Editing a minibinder against a Planctomycetota beta-lactamase domain protein

The target, a beta-lactamase domain protein from Planctomycetota: MQLHCLGTVGYHPNAQRHTSCYFLPESGLLLDAGTGVFRLAPLIQTDSLDVLLSHAHLDHTCGLTFLLDVLFESPVKTCRIWGEKDKLDAVRKHLFNDLIFPASLNAEWMEIDSLDEFQIADTTITHRPQDHPGGSVAYRVEWPKQQKQLVYATDNTGDTSDEMAQWGHECDLLMQECYFRDSSAEWAKKTGHCWTSRVAEVAQRIHPKKLLVTHINPLELCDDPVDLDVIRNAVDCPVVLAEDEMMIEF

The starting 64-residue minibinder: SKTEAQLAYLEGVFGQPYVIFSAAAHLHMRAVERGSERLAEAVIRLYAEHEGLTPEEVRERLRQ

Modelled complex:
Amino acid sequence: MQLHCLGTVGYHPNAQRHTSCYFLPESGLLLDAGTGVFRLAPLIQTDSLDVLLSHAHLDHTCGLTFLLDVLFESPVKTCRIWGEKDKLDAVRKHLFNDLIFPASLNAEWMEIDSLDEFQIADTTITHRPQDHPGGSVAYRVEWPKQQKQLVYATDNTGDTSDEMAQWGHECDLLMQECYFRDSSAEWAKKTGHCWTSRVAEVAQRIHPKKLLVTHINPLELCDDPVDLDVIRNAVDCPVVLAEDEMMIEF
Amino acid sequence: SKTEAQLAYLEGVFGQPYVIFSAAAHLHMRAVERGSERLAEAVIRLYAEHEGLTPEEVRERLRQ
Repeated sequence: MQLHCLGTVGYHPNAQRHTSCYFLPESGLLLDAGTGVFRLAPLIQTDSLDVLLSHAHLDHTCGLTFLLDVLFESPVKTCRIWGEKDKLDAVRKHLFNDLIFPASLNAEWMEIDSLDEFQIADTTITHRPQDHPGGSVAYRVEWPKQQKQLVYATDNTGDTSDEMAQWGHECDLLMQECYFRDSSAEWAKKTGHCWTSRVAEVAQRIHPKKLLVTHINPLELCDDPVDLDVIRNAVDCPVVLAEDEMMIEF
Repeated sequence: SKTEAQLAYLEGVFGQPYVIFSAAAHLHMRAVERGSERLAEAVIRLYAEHEGLTPEEVRERLRQ
């Protein structure tokens, strides 16, 4: 399976990175819709586009307005936006307001709150609540035919529970946010974010086949914004630092 | 075809609760840039229907 990283920072873009947006072109599945959505059109190859929203913060949703151009260039038969009801309501009322953006989004809005599990194209999807201001959702995406599993866990303080470890157990790709270094661990907890050694601990419990570290602090303009060796030394799997326009096979 | 898919997309956009003139003008510009007279005329017709205008009223506004 192929994952395209279209935006890999949180909060706001910087010179190197757009905000959270990851695309699975084989399934037409977009993980969040930050500023990286502007890169989406040439990657669309299915009759549907399905967007999974972790939550409604602007760095994960502002790119929904870019779909006006993206879907004009690369139209689909069906566009669906999936998320928690209160987050979908917030996006529809406040972002798609005619004083903020000049057109409604032509999409179906799909509430996940009452769904333990749902299907999108060739995938089966489950979700878990996470510790983040206003709440956020982690998604597990499964391809039953390929026997592949992906866990998308952004905007959290690192879930080290037995339930998370079982739910994500030996997934082929774990996408975990790492917004802060260990020196800012207290700040990370207060703001609903993860820090370097906490990411290592989460990965040790889940035991993924590959770890993608993402949702980077936009103020970190260096080659190693997360102290990546701390994580690499703690886990047995390959550890990749996400970069914009990176393609990951799993 | 791609043009037929784009026409269906435009029909969906102009079927939504609101589309302000600036969005219609933008889509018209995109159709013109792609050399598609068919898509450009579709934007004019669909916006005219959405607003209760004539196509000529929309063309006049686009010229300004």

The target site combines a helical stretch (Leu67, Leu68, Asp69, Leu71, Phe72, Glu73) with loop residues (Pro75, Asp98, Pro102 to Asn106). Below, residues numbered up to 64 are the binder's, and higher ones are the target's. Every structure, and every verdict on whether binding rises, falls or holds, is computed rather than measured. Each candidate is compared with the parent sequence, the best design so far.

Problem: What does p.Lys2Ile/p.Ala31Gly do to the starting design?

Solution: The candidate comes out far behind in the prediction and cannot be placed reliably on the target. Isoleucine cannot replace the hydrogen bond from Lys2 to the target's Glu73 backbone. Ala31 only grazes Phe72, but glycine may loosen helix 2. Either edit could be responsible.

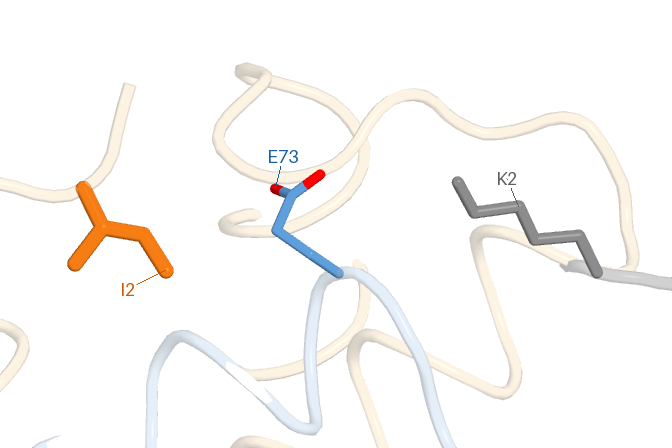
Close-up of p.Lys2Ile laid onto the parent's pose near Glu73, with the old side chain gray, the new one orange and target residues blue. Dashes in these pictures mark polar contacts in a single prediction; a bond that most other predictions lack is treated as absent in the text.

Problem: How does p.Ala23Met fare in helix 2?

Solution: It is inferior by the score. Ala23 rests against the target's Pro102, whereas the methionine version has no dependable pose. The space may be too tight for a long side chain.

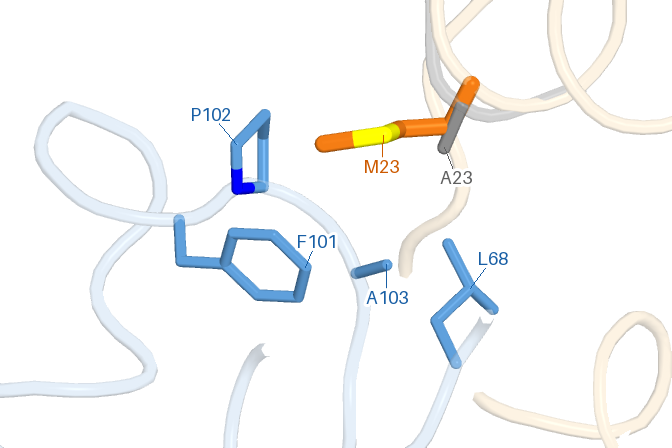
p.Ala23Met beside target Leu68, Phe101, Pro102 and Ala103.

Problem: What follows from p.Val13Leu in helix 1?

Solution: This candidate is more likely to bind, by the model, and becomes the parent sequence. Both side chains touch the target's Leu68, and leucine's longer reach may fit that nonpolar surface more snugly. The gain comes despite Tyr9 losing its hydrogen bond to the Leu67 backbone.

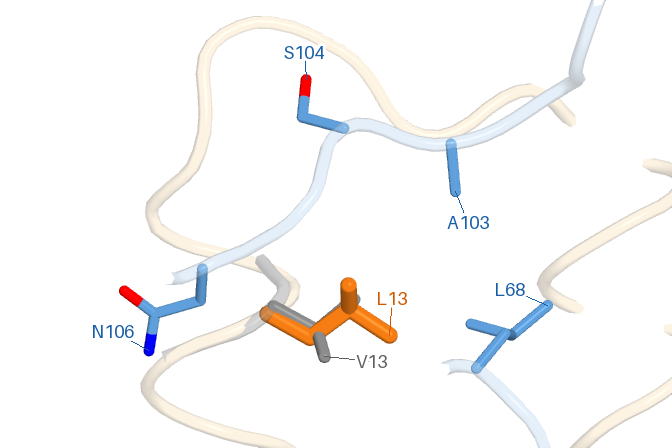
p.Val13Leu with target Leu68, Ala103, Ser104 and Asn106.

Problem: What is the effect of p.His50Arg in helix 3?

Solution: It comes out ahead in the prediction and is carried forward. Neither residue makes lasting contact with the target, so the interface offers no explanation. Arginine's greater tendency to form helices might help the binder's fold.

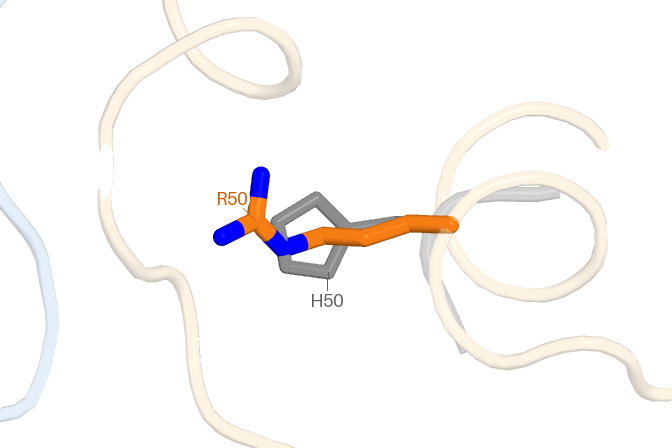
p.His50Arg, with no target residue near enough to draw.

Problem: How does p.Leu13Phe/p.Tyr18Arg compare?

Solution: It is expected to be a much weaker binder. Phe13 still meets Leu68. In the binder's loop, Tyr18 lies along the target's Phe96 to Asp98 and Pro102 to Ser104, making several hydrogen bonds. Arg18 reaches only Asp98, forming a salt bridge, and binder residues 20 and 23 lose their hold on Pro102. The disrupted loop is a plausible cause, though neither edit is tested alone.

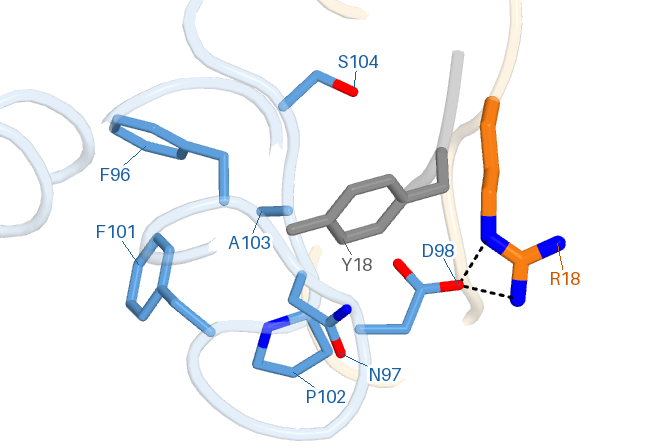
p.Tyr18Arg among target Phe96 to Asp98 and Phe101 to Ser104.

Problem: What happens with p.Ile20Gly/p.Arg34Ala?

Solution: The pair is superior by the score, and both edits join the parent sequence. Gly20 gives up isoleucine's packing on the target's Pro102 but keeps the backbone hydrogen bond to it. Ala34, in helix 2, loses arginine's salt bridge to Glu73, and Tyr18 lets go of Phe96 and Asn97. These losses do not explain the gain. Glycine may ease the loop's shape, but neither edit can be credited separately.

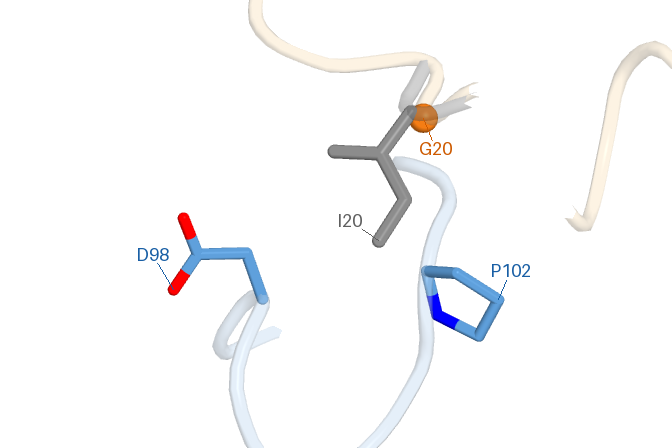
p.Ile20Gly next to target Asp98 and Pro102.

Problem: Where does p.Gln6Phe leave the design?

Solution: It falls far behind in the prediction. Gln6, in helix 1, hydrogen-bonds to the target's Phe72 backbone and touches Pro75. The new ring packs against Leu71, Phe72 and Pro75 but cannot make that bond. Tyr9 and Leu10 leave Phe72, Tyr9 loses its bond to Leu68, and Tyr9 and Leu13 now meet Asn106, suggesting a displaced helix.

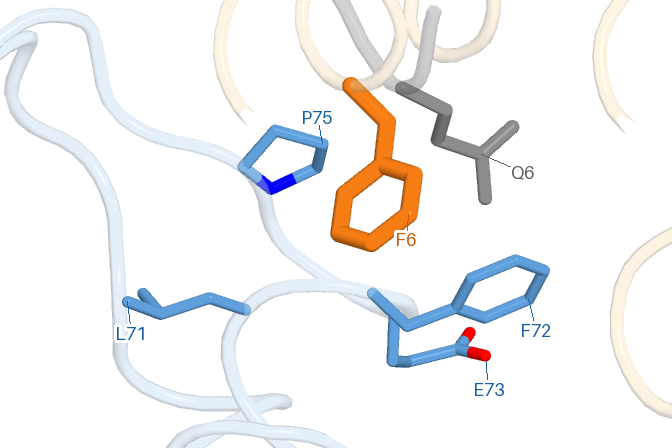
p.Gln6Phe with target Leu71, Phe72, Glu73 and Pro75.

Problem: What does p.Leu39Lys do in helix 3?

Solution: The model makes it much less likely to bind. Lysine touches the target's Phe72 as leucine does, but probably brings a charge into nonpolar surroundings. The hydrogen bond to the Glu73 backbone also passes from Lys2 to Gln6.

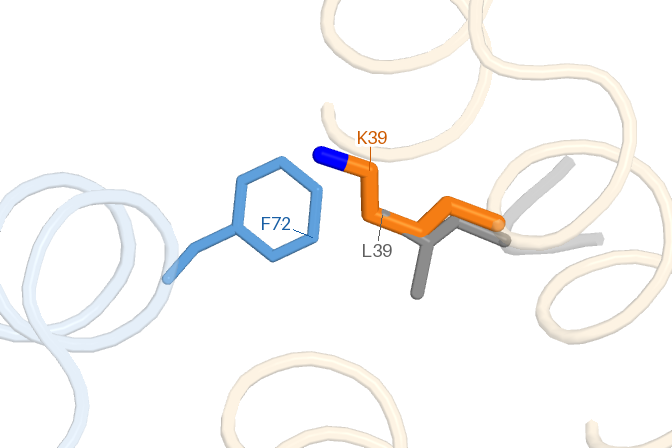
p.Leu39Lys beside target Phe72.

Problem: And p.Leu10Lys, in helix 1?

Solution: This candidate is far inferior by the score. Leu10 packs against the target's Phe72, while with lysine no trustworthy pose emerges. Burying a charge beside that ring is probably costly.

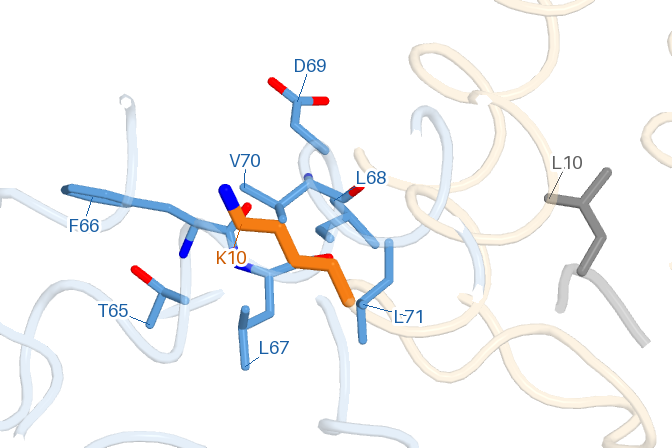
p.Leu10Lys laid onto the parent's pose, with target Thr65 to Leu71.

Problem: What comes of p.Ala23Leu?

Solution: A much weaker binder is expected. Leucine extends alanine's Pro102 contact to the target's Leu68, Phe101 and Ala103, while Lys2 loses its bond to the Glu73 backbone. As with methionine, the extra bulk may crowd a close fit, so more contact need not help.

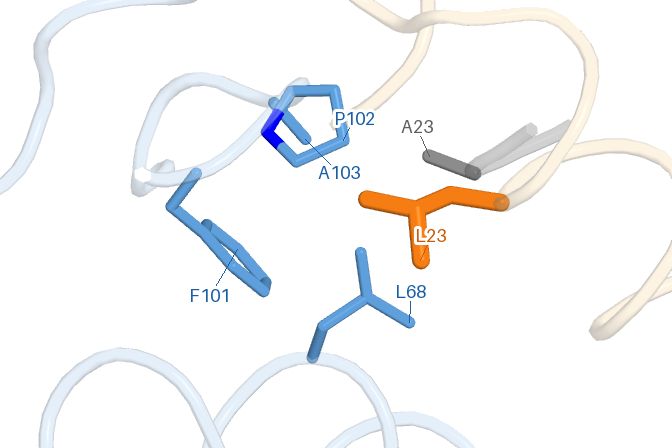
p.Ala23Leu among target Leu68, Phe101, Pro102 and Ala103.

Problem: How does p.Gln6Asp perform?

Solution: It comes out far behind in the prediction, with its placement uncertain. Aspartate is shorter than glutamine, cannot donate a hydrogen bond to the target's Phe72 backbone, and may be repelled by Glu73. Phenylalanine also lacks a donor, suggesting that this bond matters.

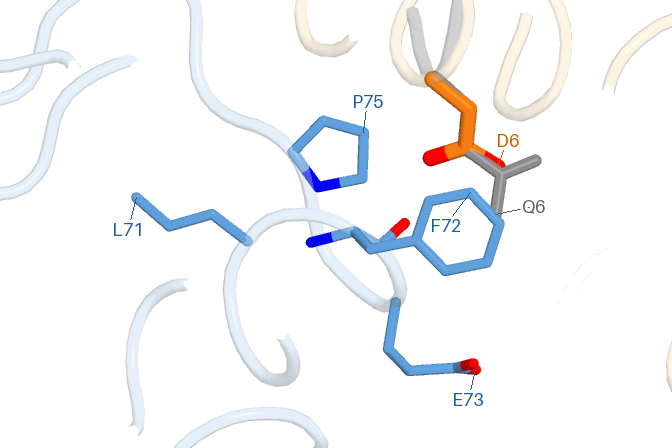
p.Gln6Asp laid onto the parent's pose, near target Leu71, Phe72, Glu73 and Pro75.

Problem: What is the result of p.Tyr9Phe/p.Ala23Val?

Solution: The candidate is less likely to bind, by the model. In helix 1, Phe9 packs against the target's Leu68, Leu71 and Phe72 but lacks the hydroxyl that bonds to the Leu68 backbone. Val23 adds Leu68 and Ala103 to the Pro102 contact, and Lys2 again loses its Glu73 bond. The missing hydroxyl, crowding at position 23, or both could be the cause.

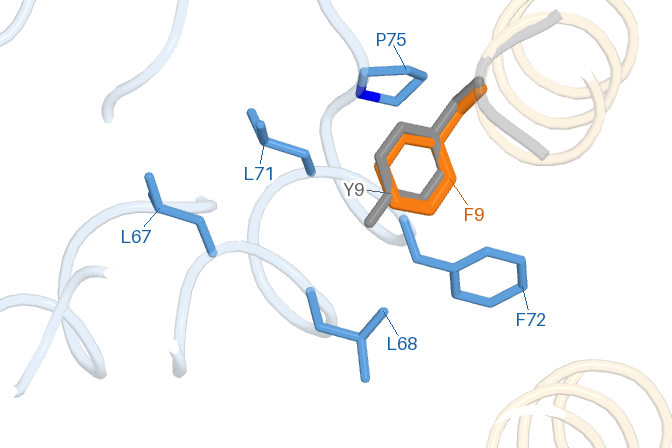
p.Tyr9Phe with target Leu67, Leu68, Leu71, Phe72 and Pro75.

Problem: What about p.Leu10Phe?

Solution: It is about level by the score, so the parent sequence keeps leucine. The ring maintains contact with the target's Phe72, while Leu27 loses its own and Leu13 gains one with Asn106. Taken with the lysine result, this suggests that position 10 needs nonpolar character more than one exact shape.

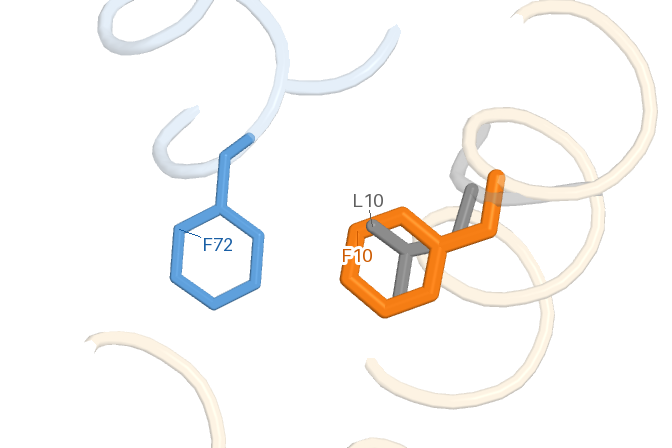
p.Leu10Phe beside target Phe72.

Problem: How does p.Gln16Phe fare in the binder's loop?

Solution: By the model, it is far less likely to bind. Gln16 lies against the target's Ser104 and Asn106, hydrogen-bonding to the latter. Phenylalanine touches both and adds Leu105, but forfeits the bond. This polar spot seems to prefer a polar partner.

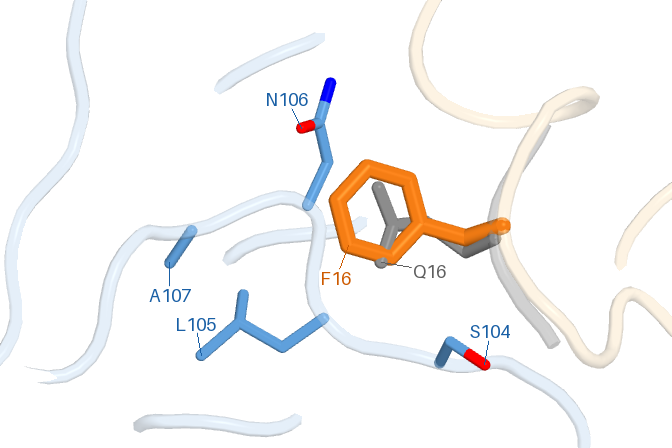
p.Gln16Phe along target Ser104, Leu105, Asn106 and Ala107.

Problem: What does p.Ala31Tyr do in helix 2?

Solution: It is expected to bind much more weakly, and no reliable pose is found. Ala31 sits just within reach of the target's Phe72, and a large ring there may collide with the target or the binder's own helices.

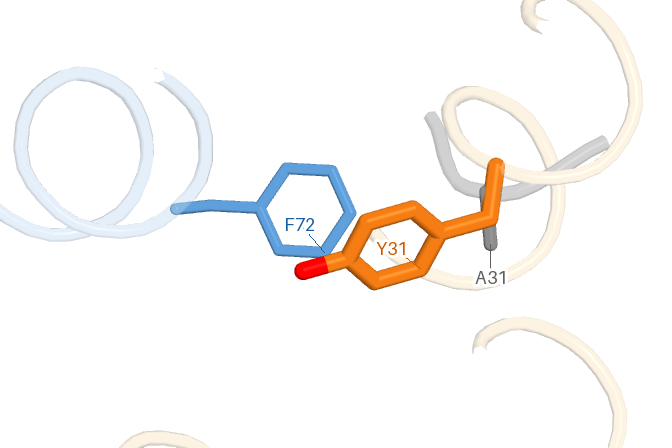
p.Ala31Tyr laid onto the parent's pose near target Phe72.

The best design overall carries p.Val13Leu/p.Ile20Gly/p.Arg34Ala/p.His50Arg. It is far superior to the start by the score, and its interface is predicted with confidence.

Its sequence: SKTEAQLAYLEGLFGQPYVGFSAAAHLHMRAVEAGSERLAEAVIRLYAEREGLTPEEVRERLRQ

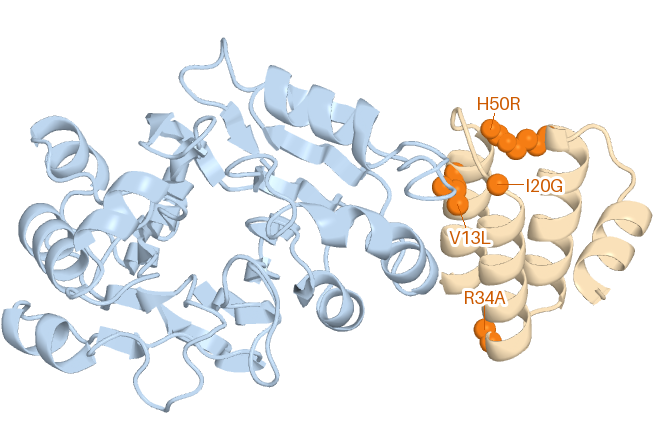
The final complex, with the target pale blue, the binder pale orange and side chains that differ from the start as orange spheres.

The predictions favor nonpolar cover for the target's Leu68 and Phe72, supplied by binder Tyr9, Leu10, Leu13, Leu27 and Leu39. Leucine is preferred over valine at 13, phenylalanine is tolerated at 10, and lysine is disfavored at 10 and 39.

Around that patch they favor hydrogen-bond partners: Gln6 for the Phe72 backbone, Gln16 for Asn106 and, less certainly, Tyr9 for the Leu68 backbone. Binder Lys2, His26 and Arg30 engage the acidic Asp69 and Glu73, though none is tested alone. Tyr18 and Gly20 hold the target's loop through bonds to Ser104 and Pro102. Gly20 and Ala34 are favored as a pair, and Arg50 helps without steady target contact.

Finally, the predictions favor small alanines at 23 and 31. They argue against adding bulk there, or trading either glutamine's hydrogen bond for extra aromatic contact.